Target, a fimbrial biogenesis chaperone from Escherichia coli: MQLAIRSRIKFFFRPAHLKLTPNDAYLKVTWHQEEGRIKAVNPTPYYITYNKIAVDQNKHLTPVEHGGMIPPFSSTVFALKGRTAPASKVSWVIVNDYGGYQQGESVLE

Starting binder, a nanobody of 115 residues: QVQLQESGGGLVQPGGSLRLSCAASGSVSSLLFIGWYRQPPGKQREWVATILKDGTLYYADSVKGRFAISRDNAKNTVYLQMNDLKPEDTAVYYCNAMRVWENSWGQGTQVTVSS

Predicted structure:
Amino acid sequence: MQLAIRSRIKFFFRPAHLKLTPNDAYLKVTWHQEEGRIKAVNPTPYYITYNKIAVDQNKHLTPVEHGGMIPPFSSTVFALKGRTAPASKVSWVIVNDYGGYQQGESVLE
Amino acid sequence: QVQLQESGGGLVQPGGSLRLSCAASGSVSSLLFIGWYRQPPGKQREWVATILKDGTLYYADSVKGRFAISRDNAKNTVYLQMNDLKPEDTAVYYCNAMRVWENSWGQGTQVTVSS
């Protein structure tokens, strides 16, 4: 049965040998800060798309300029909208494989 | 910097087996993941398998069930066990290691599957 596969193939070109796993790929992303920007590393074979990303410092959120996508086995740098002291958390909203949104937070190293 | 050295390639008959090794040296404590890629003759490089720092494994559909990736942390070496080899597996096999600010490629090892 190819019910979900047909829908995904129609709207999303998938390279051979890669699959989407909507419930756990974003948990594998590691987040790293440097002055004025953060870097996210995607160690999975899946594309991960962020609607929102912000550095979280005691509930004070400093958002990135633009959300974006992290391709498989790669990294993306996100510029912050303002200055921030070093923080320990990033808050995010991802777009999952079903077109919905999920929110969460991760350690910022 | 991380240096990667692949070994274990060679000529093998269809249905045979080979084990590739990727020895990592240098700044290895900051590695996030190591993967195997291959470039068949006349084709673009394609992903084969990856092992994460936490031990999670990923495989391309074309090799699932035939190839197994593993790691020996004491030797800083990642292996690719390749079983039931087919002519389509003929390629130069590359190891890639990802760090936050740098990724590294080995020079590759040739695998040829031929009668």

The site spans the target's strand residues T30, H32, E34, K39, V41, N42 and F73 to S75, its loop residues H17, K19 and P43 to Y46, and the helical K28. The nanobody meets it with all three CDR loops and some framework. Numbering runs sequentially along each chain, not by an antibody scheme. Every structure and outcome here is a computed prediction, and nothing has been measured.

The first mutant carries L52→M in the binder's CDR2, where leucine rests against the target's K28 and P43. It ranks worse than the start. Methionine reaches the target's F73 instead and the pose shifts. Some contacts form elsewhere, but the binder's D54 loses its salt bridge to K28, and T56 its hydrogen bond. The longer, unbranched chain probably unsettles this part of CDR2.

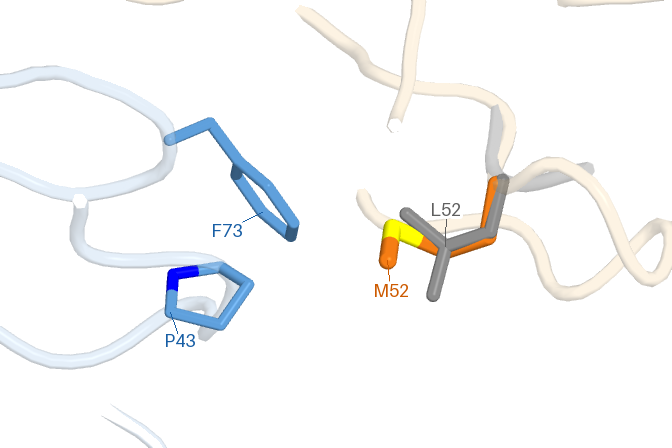
L52→M near target P43 and F73, with the old binder overlaid on the new pose, the old side chain gray, the new one orange and target residues blue. Throughout, dashed lines are the polar contacts of just the one model drawn; the discussion ignores those that don't recur across predictions.

R99→G removes a CDR3 arginine that has no lasting contact with the target. Predicted affinity rises, and this mutant becomes the running best. Glycine makes no contact either, and the T56 hydrogen bond to K28 disappears, so contacts do not explain the gain. Extra loop flexibility or the loss of a positive charge might.

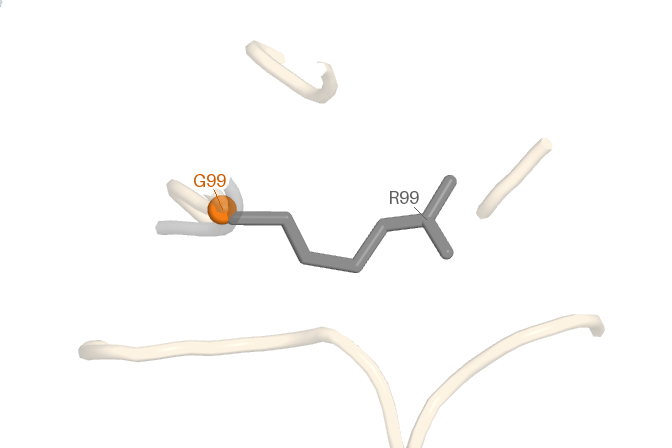
R99→G, with no target residue near enough to draw.

With G99 in place comes L52→I, at a leucine that in this model touches the target's P43. The ranking is essentially unchanged, and leucine stays. Isoleucine keeps the P43 contact, plausibly because it is just as compact and nonpolar.

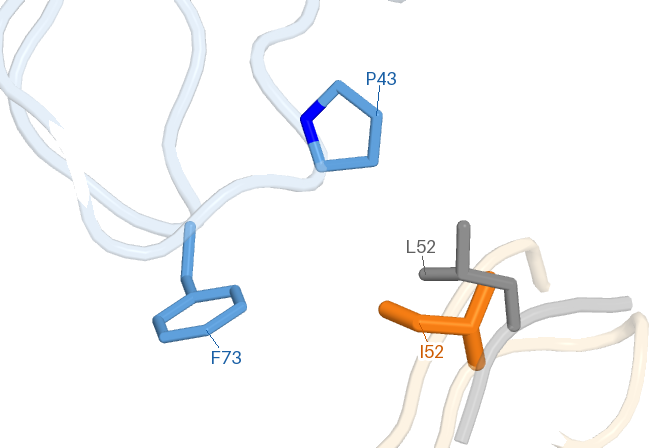
L52→I beside target P43 and F73.

W101→Y replaces a CDR3 tryptophan lying against the target's E34 and K39. The mutant scores above the running best and takes its place. Tyrosine gives up K39 but both touches E34 and hydrogen-bonds to it, while the T56 bond to K28 returns. A smaller, more polar side chain may suit this charged patch.

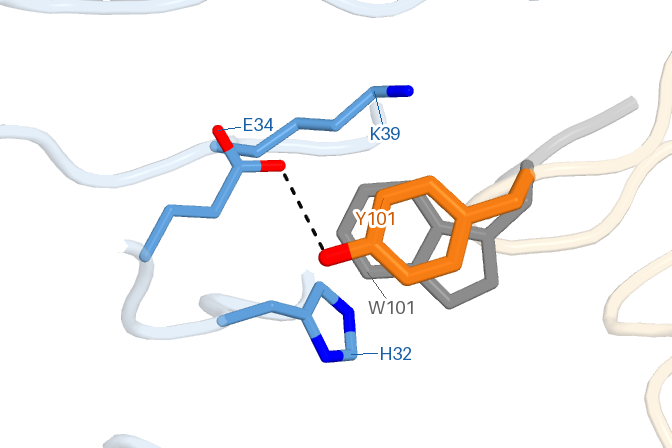
W101→Y among target H32, E34 and K39.

Next door, E102→D shortens a binder glutamate that makes no regular contact. Predicted affinity holds level, and the replacement is not kept. Aspartate retains the charge and likewise stays clear of the target.

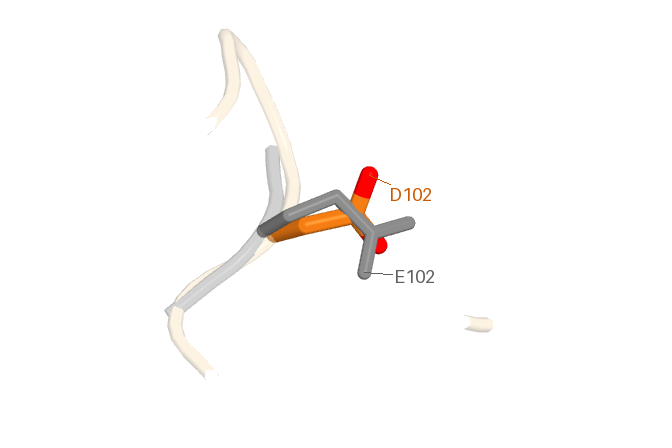
E102→D, with the old binder overlaid on the new pose and no target residue in range.

L52→K puts a positive charge in place of the CDR2 leucine, here touching the target's K28 and P43. Predicted affinity falls sharply. The binder can no longer be placed reliably, so its contacts are unknown. Repulsion from K28 and the loss of a compact nonpolar group are likely causes.

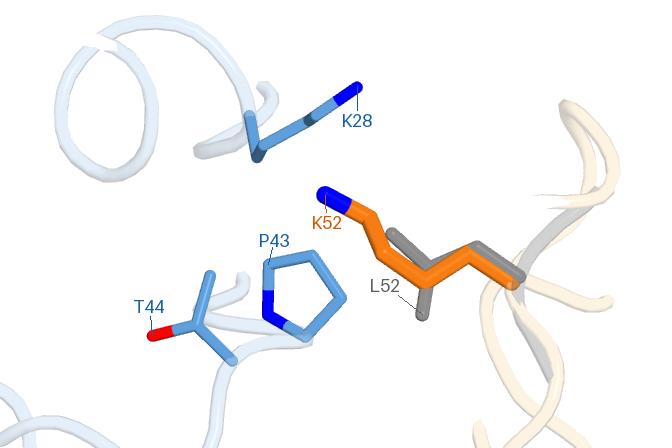
L52→K overlaid on the earlier pose, with target K28, P43 and T44.

In CDR1, F33→P removes a ring that sits against the target's P43 and F73. This mutant ranks about level with the running best, which stands. Proline keeps only P43, and the binder also loses its L32 and T50 contacts and the Y101 hydrogen bond. However, its Y58 now reaches the target's Y46, and its M98 reaches V41 and N42, which may offset the losses.

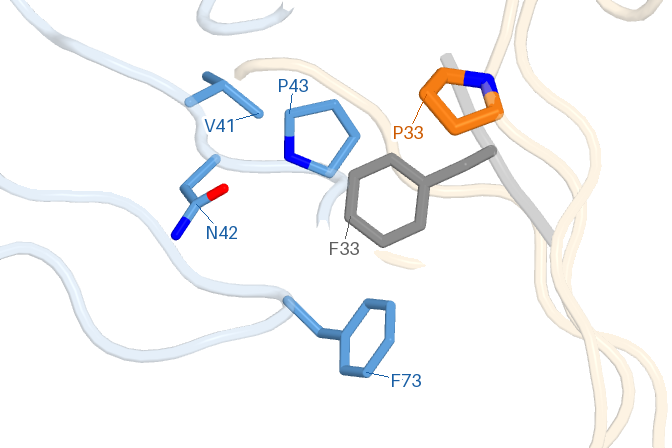
F33→P with target V41, N42, P43 and F73.

L32→P alters the neighboring CDR1 leucine, which leans on the target's V41. The replacement is expected to hurt. Proline only grazes V41 and P43, suggesting that it fills this nonpolar spot less well, and it also restricts the loop's backbone.

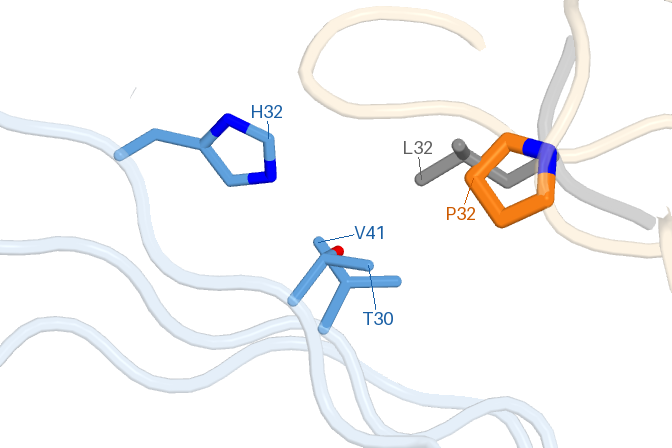
L32→P facing target T30, H32 and V41.

V100→D changes a CDR3 valine whose side chain meets the target's H32 and whose backbone hydrogen-bonds to K39. The mutant ranks far worse. No dependable pose emerges, even though K39 might seem to invite an acid. Aspartate may be costly to strip of water here, and it favors extended backbone shapes less than valine does.

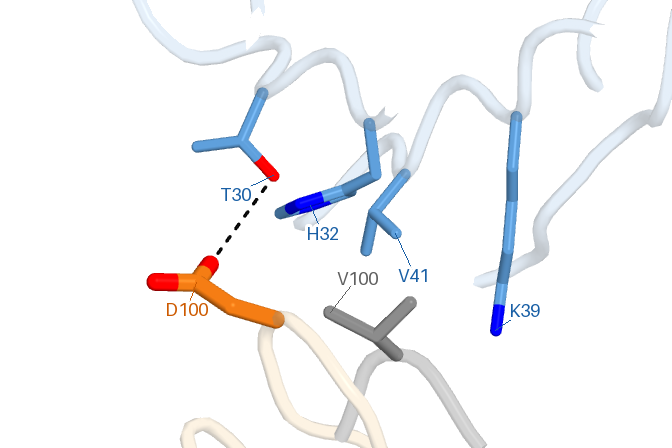
V100→D with target T30, H32, K39 and V41.

M98→R replaces a CDR3 methionine that contacts the target's S74. Predicted affinity rises, making this the running best. Arginine forms a hydrogen bond to the backbone of the target's F73. A long hydrogen-bond donor probably makes better use of that polar backbone than methionine can.

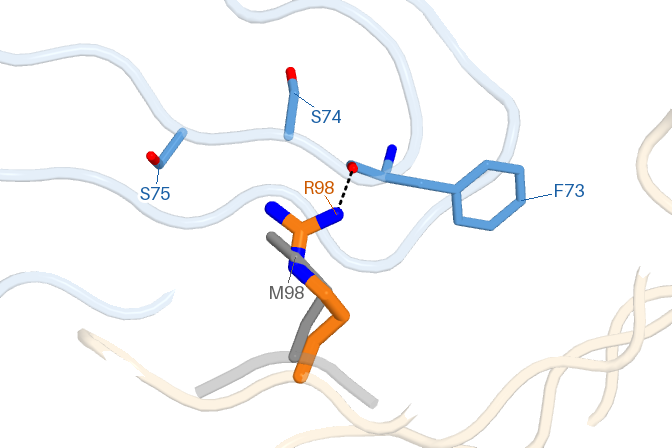
M98→R alongside target F73, S74 and S75.

R98→K then swaps that arginine, bonded to the F73 backbone, for the other long basic residue. The two rank about equally, and arginine is retained. Lysine makes the same bond, which suggests that reach and a charged donor matter more than the exact end group.

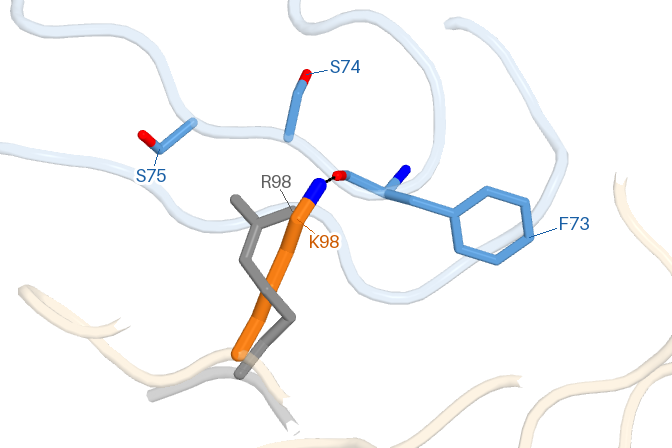
R98→K alongside target F73, S74 and S75.

T56→S trims a methyl group from a CDR2 threonine that both touches and hydrogen-bonds to the target's K28. It scores below the running best. Serine preserves the bond but loses the packing, and a new contact between the binder's F33 and the target's V41 does not compensate. The methyl seems to contribute by lying against the lysine.

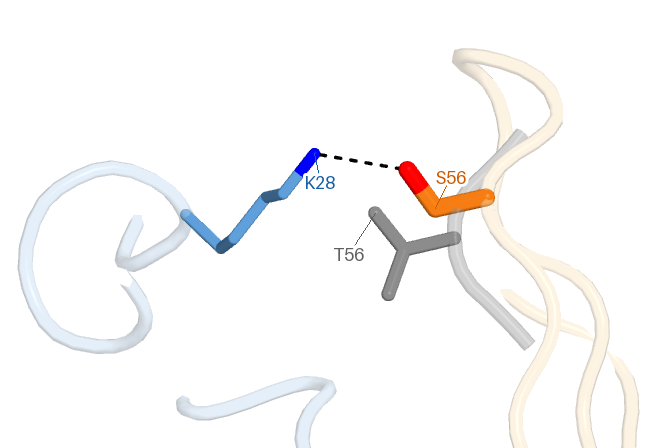
T56→S next to target K28.

F33→V revisits the CDR1 ring that touches the target's P43 and F73. Predicted affinity falls. Valine holds only P43, although the binder's R98 now packs against F73. Proline also loses F73 yet breaks even, so the ring is not indispensable. Valine may simply lack the wider rearrangement seen with proline.

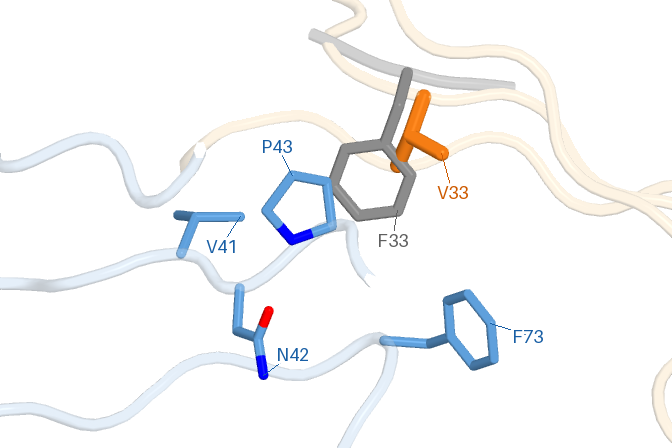
F33→V with target V41, N42, P43 and F73.

L32→Y sets an aromatic ring where the binder's leucine meets the target's V41. The mutant ranks worse. Yet tyrosine touches the target's T30, H32 and V41 and hydrogen-bonds to E109, so the contacts alone do not account for the result. Together with the proline mutant, it hints that leucine's size and shape fit best among those tried.

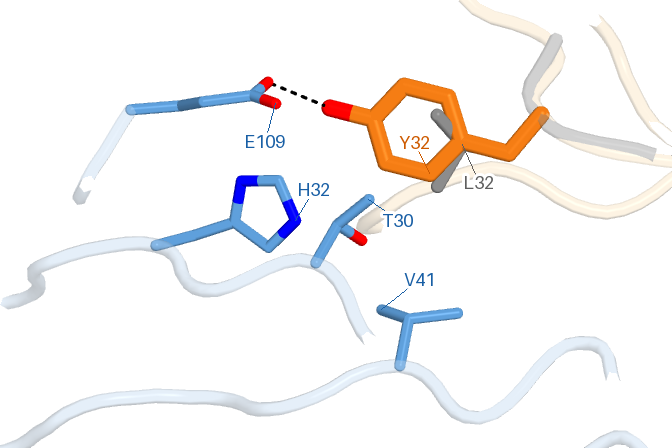
L32→Y with target T30, H32, V41 and E109.

Y101→H exchanges the CDR3 tyrosine that touches and hydrogen-bonds to the target's E34. There is little change in predicted affinity, and tyrosine stays. Histidine only brushes E34 and K39, while the binder's F33 gains a contact with V41. The E34 bond may be worth less than it looks.

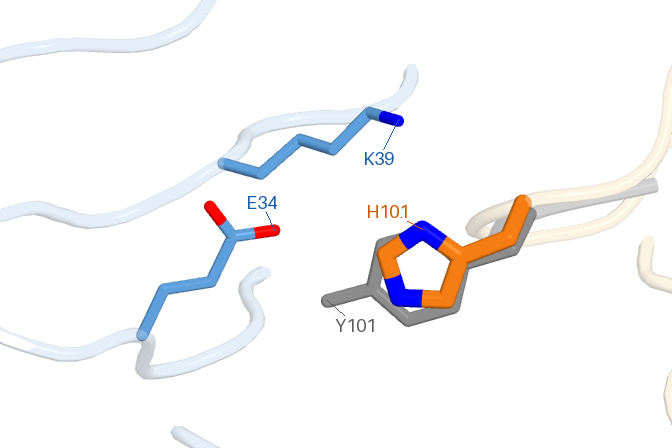
Y101→H near target E34 and K39.

Y101→K replaces the same E34-bonded tyrosine with a flexible, charged chain. It scores about even with the running best and is not adopted. Lysine just skims K39 and forms no salt bridge with E34. The earlier gain at this position may therefore owe more to shedding the bulky tryptophan than to any particular bond.

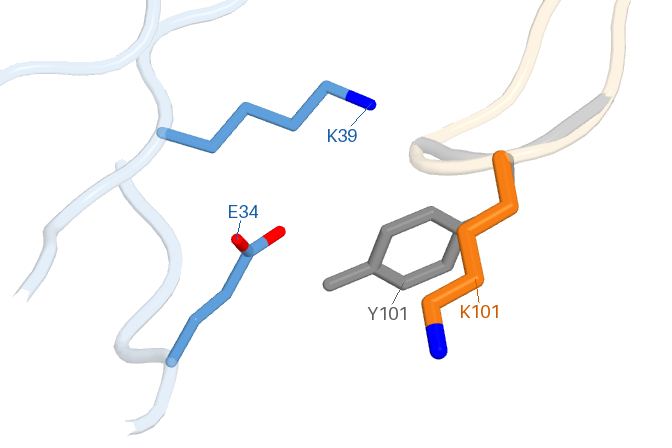
Y101→K near target E34 and K39.

S30→R enlarges a CDR1 serine that has no consistent contact with the target. The ranking hardly moves, so serine remains. Arginine finds no partner either, as would be expected for a position outside the interface.

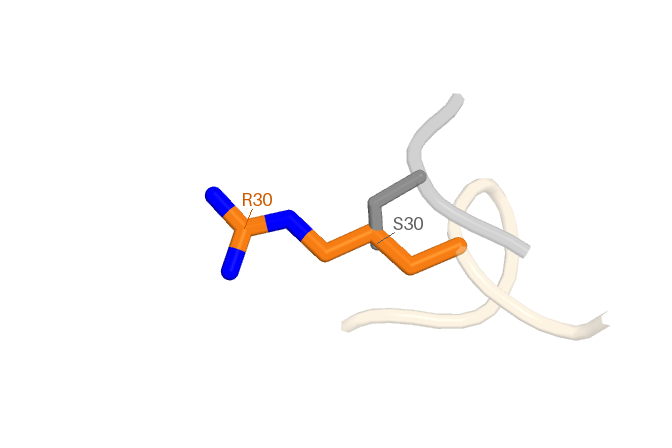
S30→R, with no target residue close enough to show.

The best design overall combines R99→G, W101→Y and M98→R, all in CDR3. It ranks far better than the start, and its interface is predicted with confidence.

Final sequence: QVQLQESGGGLVQPGGSLRLSCAASGSVSSLLFIGWYRQPPGKQREWVATILKDGTLYYADSVKGRFAISRDNAKNTVYLQMNDLKPEDTAVYYCNARGVYENSWGQGTQVTVSS

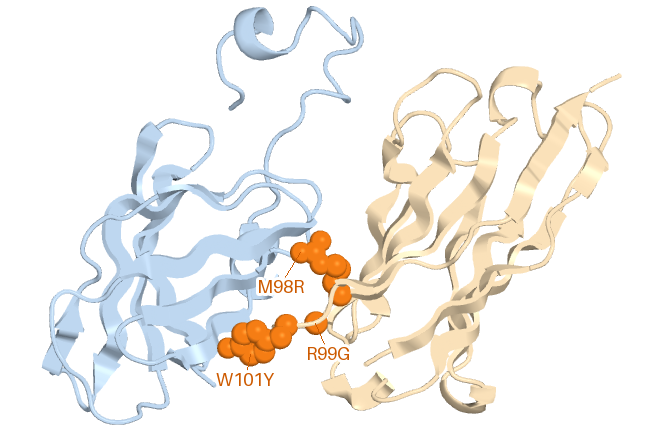
The final complex, with the target pale blue, the binder pale orange and the side chains that differ from the start as orange spheres.

For this target, the predictions favor nonpolar cover over V41, P43, P45 and F73, supplied by the binder's L32, F33, W47, T50, L52 and Y58. Position 52 does best with leucine or isoleucine, and position 32 with leucine. Phenylalanine suits position 33, though proline matches it with rearranged contacts. The target's K28 is held by the binder's D54 and T56, with threonine preferred to serine.

In CDR3, the predictions favor arginine or lysine at 98 to reach the target's F73 backbone, glycine over arginine at 99, and valine at 100 against the target's H32 and K39. Position 101 accepts tyrosine, histidine or lysine, all smaller and more polar than tryptophan. The replacements tried at 30 and 102 make little difference.

Above all, the predictions argue against lysine at 52 and aspartate at 100, each a charge in place of a nonpolar contact. They also disfavor methionine at 52, valine at 33, and proline or tyrosine at 32, where even added contacts do not raise predicted affinity.